Scientist: What is the target?

Colleague: A HicB family protein from Myxococcus, possibly just one domain of it. The site is mainly helical, bordered by strand and loop residues.

Scientist: The target sequence is: MNCTRRPQLFFKSTPGGPLGWRTTIRAEGLPEVKEDGRNSDEAKTLAYASLQRLVDASEAQGKPLDIEDFDIYVVDDDAEGAQ

The starting binder, a nanobody, is: QVQLQESGGGLVQAGGSLTLSCAVSGLTFSLYTMGWFRQAPGKEREFVAAIIVLLDITYYTDSVKGRFTISRDNAKNTVFLQMNSLKPEDTAVYYCAALRRLYPDLIGSAGGYGYWGQGTQVTVSS

Co-folded model of the target and the binder:
């Protein structure tokens, strides 16, 4: 049994970017994912879809990944300036 | 072996409420998008609502916004559709469905969903 801690995966959504919101996904062993959306949910959805494409590519290269093996953190920043 | 089991359908008067449930087994629930579709007699199956389970992000067809709420209980591997302010045009068989890979254009498309329940009848009388 492998006693190594579980790898971490972070969704971080912030105001900004050309559509108003940006989500990045940073995960141990994967390239950073960055997607823009008109709101936080759209940016997260697009980023998650892009993450799945990276997983598919890794499997095709003989390096299977299972997102369930990660400790997953979803972090939102609120929109700036409003009440 | 994947199973999706709907429950909670029935007969209700216009203006009333129903809650549908979909118990899911045989898949890693958190990695799926779960959807509700409905089919009225003589009509094509149409999208109602979906939830990206991992992110708790929801989508609705325009005709149900403000009246229907999709939600999930990760501990029970169950998706719910709370239907309020029901109208006769909501009468249909309601199907639970699971979409394994998140492609945003497929969330509202029945063809993208790989697993389906048997359906539960909802009848709204005027």
């Amino acid at each position: 049994m492998n006693c190594t801690r579980r790898p971490q995966l972070f969704f971080k959504s912030t105001p900004g970017g050309p559509l108003g919101w940006r989500t990045t996904i940073r995960a141990e062993g994967l390239p950073e994912v960055k997607e823009d959306g008109r709101n936080s949910d759209e940016a997260k959805t697009l980023a998650y879809a892009s993450l799945q494409r990276l997983v598919d590519a890794s499997e095709a290269q003989g390096k299977p990944l299972d997102i369930e093996d990660f400790d997953i953190y979803v972090v939102d920043d609120d929109a700036e300036g409003a009440q | 072996q994947v199973q999706l089991q709907e429950s909670g359908g029935g007969l209700v008067q216009a203006g009333g409420s129903l809650t549908l449930s979909c118990a899911v087994s045989g898949l890693t629930f958190s990695l799926y998008t779960m959807g509700w579709f409905r089919q009225a007699p003589g009509k094509e199956r149409e999208f109602v609502a979906a939830i990206i389970v991992l992110l708790d992000i929801t989508y609705y067809t325009d005709s149900v916004k403000g009246r229907f709420t999709i939600s999930r209980d990760n501990a029970k591997n169950t998706v719910f559709l709370q239907m309020n302010s029901l109208k006769p045009e909501d009468t249909a068989v309601y199907y639970c469905a699971a979409l394994r890979r998140l492609y945003p254009d497929l969330i509202g498309s029945a063809g993208g969903y790989g697993y389906w329940g048997q359906g539960t009848q909802v009848t709204v009388s005027s």

How do they meet?

Colleague: The binder's CDR1 lies against target I67 and E68, its CDR2 covers the area around target Y48, and its CDR3 reaches target Q52 and D56. Numbering is sequential along each chain, without an antibody scheme. All structures and binding effects here are computed, not measured. Each mutant is built on and compared with the reference, the best design so far.

Scientist: Does I52->G with Y103->F impair binding?

Colleague: Yes, predicted binding is severely impaired, and no reliable pose emerges. Binder I52 in CDR2 rests on target T45 and Y48, while Y103 in CDR3 only grazes target D56. Glycine removes a whole packing side chain, a plausible cause, though the mutations aren't separated.

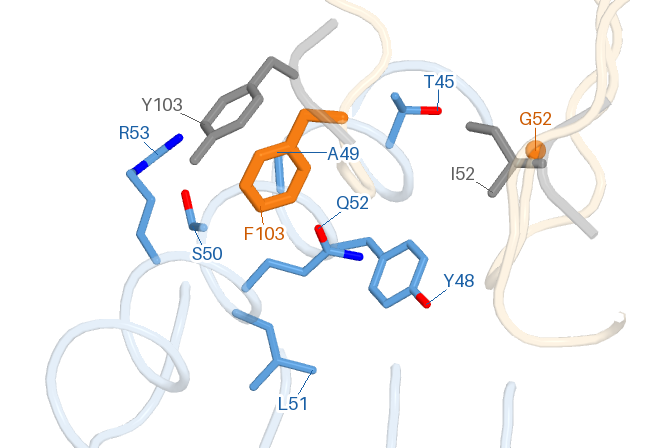
I52->G and Y103->F overlaid on the reference pose near target T45, Y48 and Q52, with old side chains gray, new ones orange and target residues blue. Dashes in these pictures mark polar contacts in a single prediction; the text counts only contacts that most of the models share.

Scientist: Rate L54->R with I107->L for affinity.

Colleague: Negative, by prediction. Binder L54 in CDR2 fits against target F11, Y48 and I72. Arginine keeps Y48 and forms a salt bridge with target E68, but loses the other two. Position 107 makes no lasting contact either way. Despite a new hydrogen bond from binder S30 to E68, the polar gains apparently don't repay the lost hydrophobic packing.

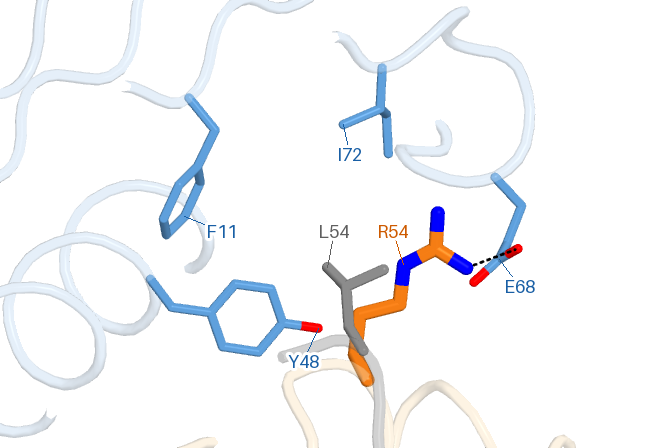
L54->R with target F11, Y48, E68 and I72.

Scientist: Briefly, what is the expected effect of L31->I with L54->I?

Colleague: Essentially none is expected, so the reference stays. In CDR1, I31 keeps leucine's contacts with target I67 and E68 and adds a backbone hydrogen bond to target Y48. I54 holds target Y48 and I72 but lets go of F11. The changes may be minor, or may cancel.

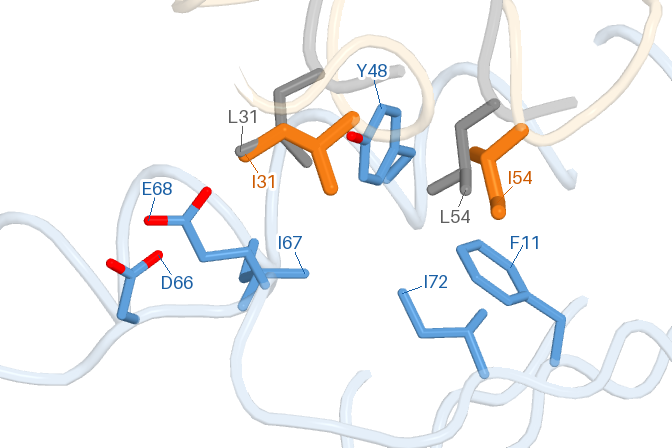
L31->I and L54->I with target F11, Y48, I67, E68 and I72.

Scientist: Would the I52->V, Y103->F mutant bind less well than the reference?

Colleague: Yes, less well in the prediction. Valine, one carbon shorter, still touches target Y48 but no longer T45. F103 also loses tyrosine's faint contact with target D56. Either loss could contribute.

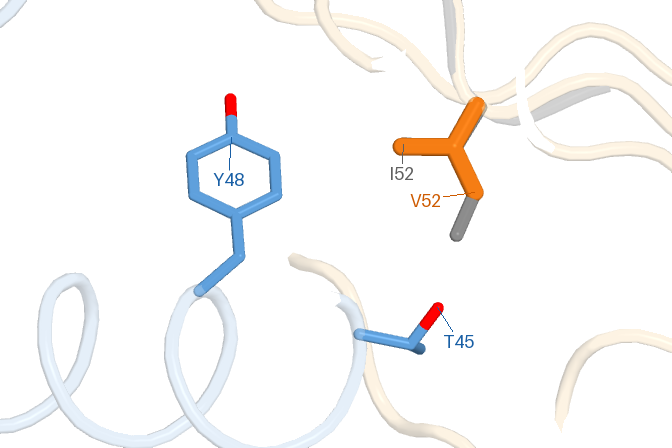
I52->V with target T45 and Y48.

Scientist: What does L102->Y with P104->L do to binding?

Colleague: It greatly weakens predicted binding. In CDR3, L102 lies on target Y48 and hydrogen-bonds through its backbone to Q52, while P104 sits on target A49. Y102 merely packs against Q52, and L104 meets Y48 and Q52 instead. The pose shifts, breaking binder R101's salt bridge to target D56 and binder I52's contact with T45. The larger side chains may not fit the original arrangement.

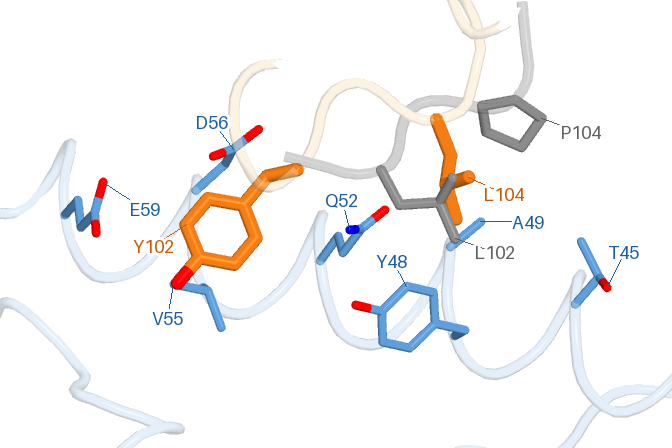
L102->Y and P104->L near target Y48, A49 and Q52, with the old binder overlaid on the new pose.

Scientist: Determine whether binding rises after S30->N with L55->K.

Colleague: No, predicted binding falls steeply, with no dependable pose. Binder S30 has no steady contact, but L55 in CDR2 nestles among target F11, K44, Y48 and V74. Lysine would bring a positive charge into a largely nonpolar patch beside another lysine, making it the likelier culprit.

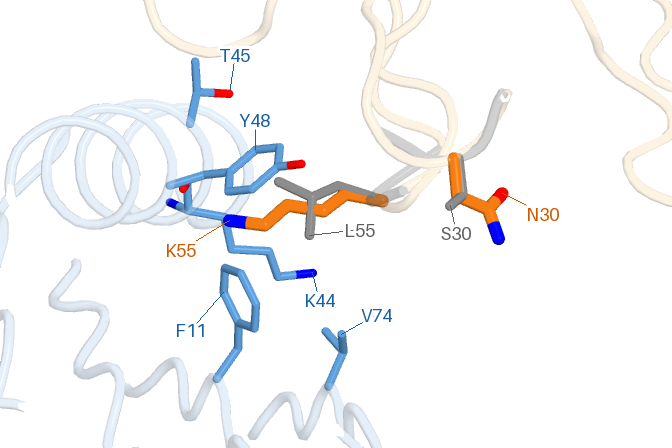
S30->N and L55->K overlaid on the reference pose, with target F11, K44, Y48 and V74.

Scientist: Does L102->P with L106->E impair binding?

Colleague: No, predicted binding is left intact, and the reference stands. Proline lacks a backbone NH, and the hydrogen bond to target Q52 disappears, but its ring packs against Y48 and Q52. Binder R101 gains contact with Q52, and Y103 with target A49, perhaps compensating. Neither residue at 106 engages the target.

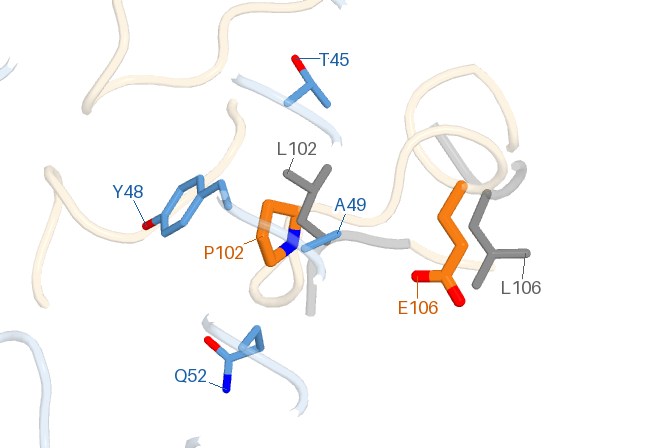
L102->P and L106->E with target T45, Y48, A49 and Q52.

Scientist: How do you rate L54->S with L102->W?

Colleague: Strongly negative, as modelled, and the complex can't be placed with confidence. Both leucines bear on target Y48. Serine offers little to cover the F11 and I72 patch, while tryptophan may crowd the helix near target Q52.

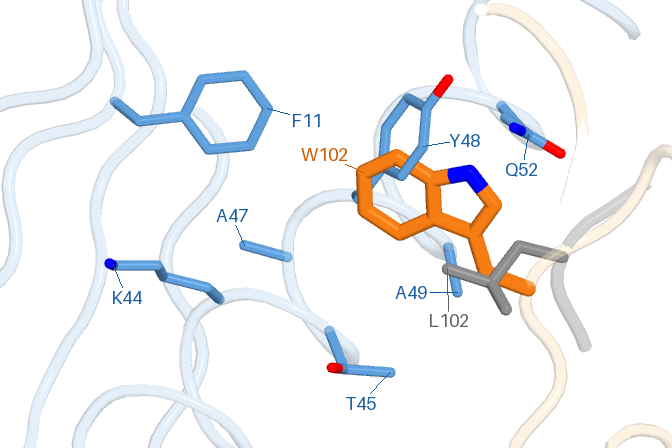
L102->W overlaid on the reference pose, with target T45, Y48, A49 and Q52.

Scientist: What effect is expected from L54->I with L102->R?

Colleague: It is expected to diminish binding greatly. I54 again loses target F11. R102 gives up leucine's contacts with target Y48 and Q52 and only brushes D56. Since I54 was tolerated alongside I31, I suspect the arginine more.

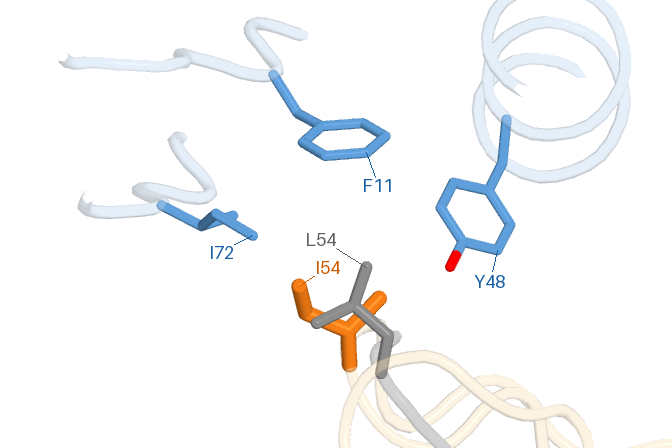
L54->I with target F11, Y48 and I72.

Scientist: Would L55->H with R101->A bind less well than the reference?

Colleague: Yes, far less well by prediction, and no convincing pose remains. Histidine puts a polar ring where leucine meets target F11, K44, Y48 and V74. Alanine cannot make CDR3's salt bridge to target D56. Two anchors change together, so the blame can't be divided.

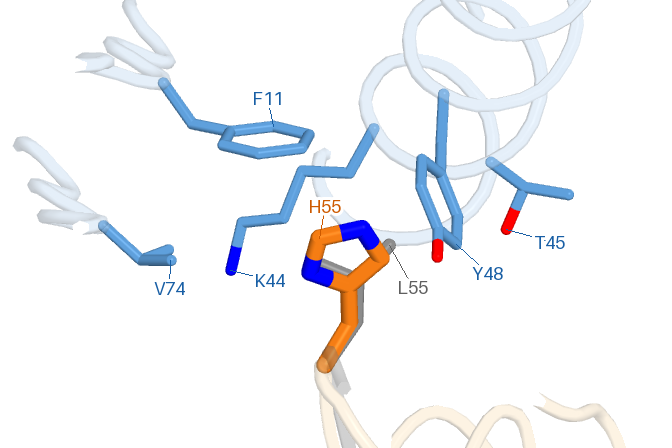
L55->H overlaid on the reference pose, with target F11, K44, Y48 and V74.

Scientist: What happens to binding with T28->D and Y59->G?

Colleague: It weakens in the prediction. In CDR1, D28 still touches target E68, as threonine does, but now two negative charges are close and probably repel. In CDR2, glycine drops Y59's hydrogen bond to target T45 and may also loosen the backbone.

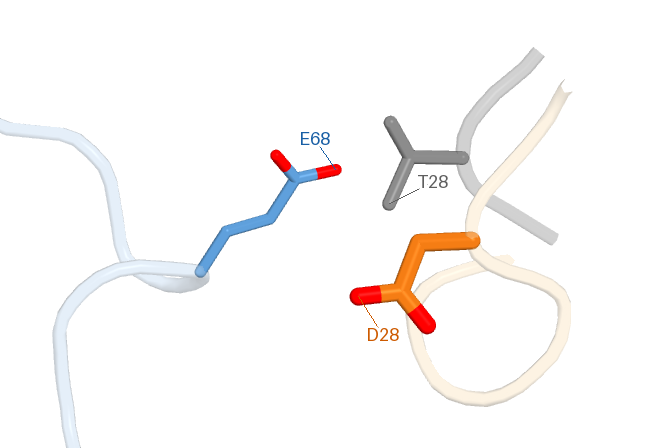
T28->D with target E68.

Scientist: Determine whether binding rises after Y59->L with L102->P.

Colleague: Yes, predicted binding rises, and this becomes the reference. L59 has no steady contact, so the hydrogen bond to target T45 is evidently dispensable here. P102 packs against target Y48 and Q52. Binder R101 gains Q52, and Y103 settles onto target A49 and R53, although P104 leaves A49. Reseating CDR3 may help, but proline gave no gain alongside E106, so it can't take sole credit.

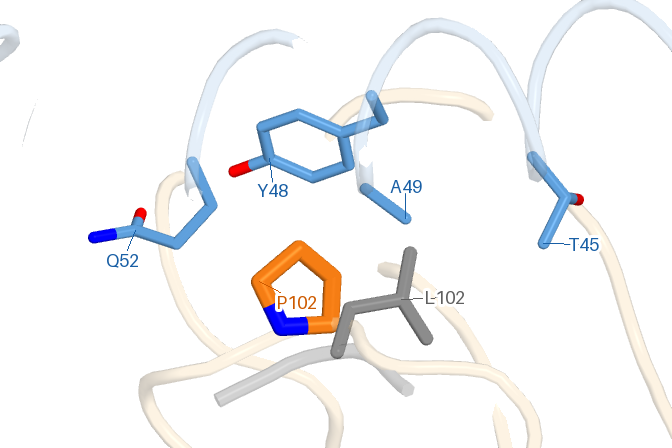
L102->P with target T45, Y48, A49 and Q52.

Scientist: Does I52->R with Y103->F impair binding?

Colleague: Yes, predicted binding is badly impaired, with no trustworthy pose. Arginine puts a long, charged chain where isoleucine meets target T45 and Y48. In this reference, binder Y103 lies across target A49, Q52 and R53 and hydrogen-bonds to D56, a bond phenylalanine cannot make. Both changes could hurt.

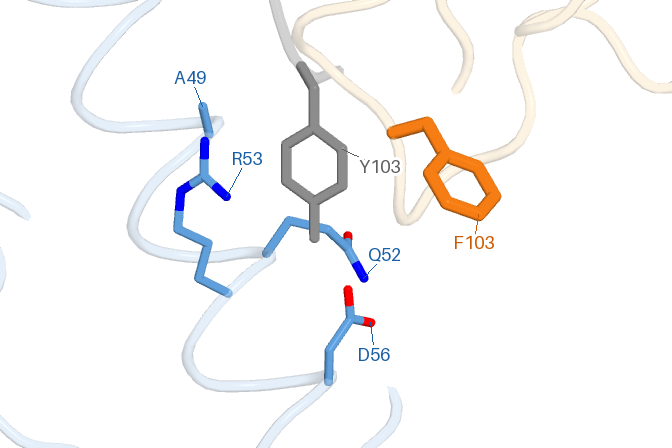
Y103->F overlaid on the reference pose, with target A49, Q52, R53 and D56.

Scientist: Rate L31->F with R101->K for affinity.

Colleague: Positive, by prediction, and both mutations carry forward into a new reference. F31 loses the backbone hydrogen bond that L31 now makes to target Y48, but keeps I67 and E68 and extends to I72. K101 preserves the Q52 contact and the D56 salt bridge, and also packs against D56. Elsewhere, binder R100 pairs with target E68, Y103 hydrogen-bonds to target R53's backbone, and P104 regains A49. The benefit may be spread across these contacts.

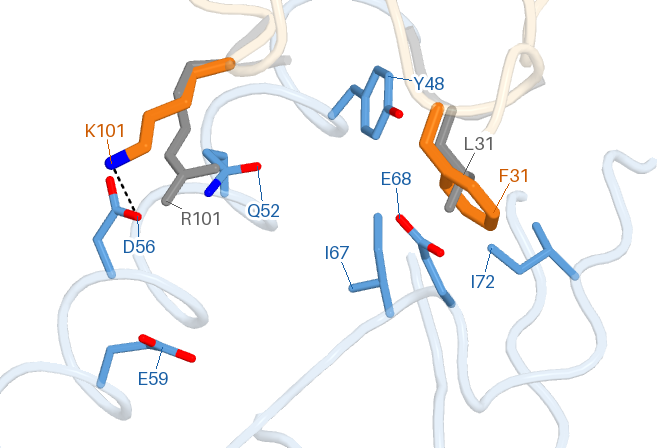
L31->F and R101->K with target Q52, D56, I67, E68 and I72.

Scientist: In short, what should we expect from L54->I with Y103->F?

Colleague: Expect much weaker binding, with no credible pose. Phenylalanine lacks the hydroxyl of binder Y103, which now hydrogen-bonds to target D56 and the R53 backbone. Isoleucine has previously lost target F11. These chemically modest swaps may together remove too much from two loops.

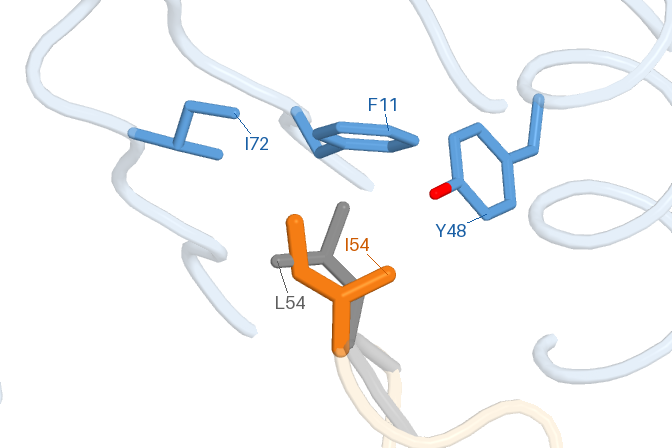
L54->I overlaid on the reference pose, with target F11, Y48 and I72.

Scientist: Would F31->L with G108->R bind less well than the reference?

Colleague: No, about as well by prediction, so the reference is kept. Leucine retains target I67 and E68 but loses I72, and CDR3 position 108 stays off the target. This hints that K101 mattered more than F31 in the earlier gain, though R108 clouds the comparison.

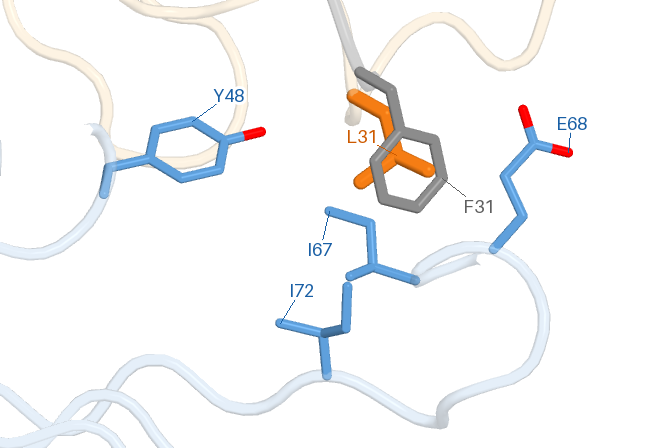
F31->L with target Y48, I67, E68 and I72.

Scientist: What does L54->I with I57->S do to binding?

Colleague: It sharply weakens predicted binding, leaving the pose uncertain. Binder I57 in CDR2 leans on target D41 and K44, and serine is probably too small to take its place. With L54's fit against target F11 also at risk, the loop may lose support at two points.

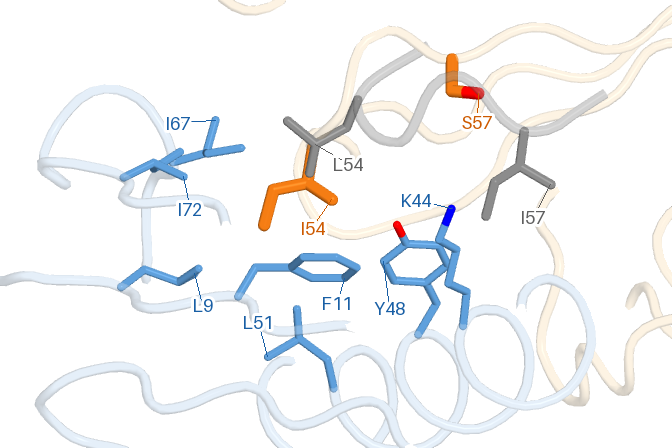
L54->I and I57->S with target F11, K44, Y48 and I72.

Scientist: Determine whether binding rises after L54->N with I57->R.

Colleague: No, it is predicted to fall heavily, and no pose is well supported. Asparagine brings a polar amide to target F11, Y48 and I72. Arginine could in principle pair with target D41, but it would also neighbor the positive K44. Losing two hydrophobic side chains is a plausible explanation.

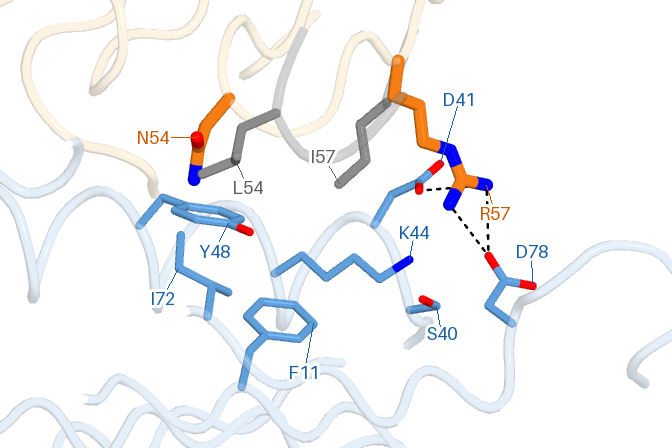
L54->N and I57->R with target F11, D41, K44, Y48 and I72.

Scientist: Which design is best overall?

Colleague: The one carrying L31->F, Y59->L, R101->K and L102->P. It is predicted to bind far better than the start, with a confidently modelled interface.

Its sequence is: QVQLQESGGGLVQAGGSLTLSCAVSGLTFSFYTMGWFRQAPGKEREFVAAIIVLLDITLYTDSVKGRFTISRDNAKNTVFLQMNSLKPEDTAVYYCAALRKPYPDLIGSAGGYGYWGQGTQVTVSS

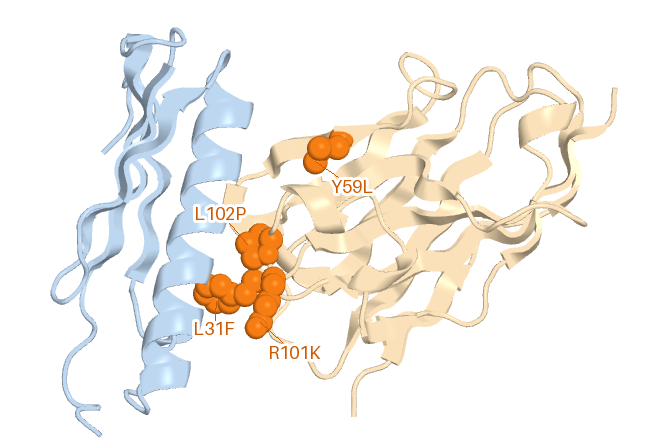
The final complex, with the target pale blue, the binder pale orange and side chains that differ from the start as orange spheres.

Scientist: What does this target want from a binder?

Colleague: The predictions favor a hydrophobic CDR2 around target Y48: I52 against T45, L54 against F11 and I72, L55 against F11, K44 and V74, and I57 against D41 and K44. In CDR1, phenylalanine or leucine at 31 suits target I67 and E68, and neutral T28 can hydrogen-bond to E68.

In CDR3, they favor positive charges at 100 and 101, facing target E68 and D56, and a compact residue at 102, with proline in the best design. Binder Y103 supplies a ring for packing and a hydroxyl for hydrogen bonding, while P104 covers target A49.

They argue against small, polar or charged replacements for those CDR2 residues, bulky side chains at 102, loss of the hydroxyl at 103, and an acidic residue beside target E68. Because every mutation came paired with another, these preferences remain inferences.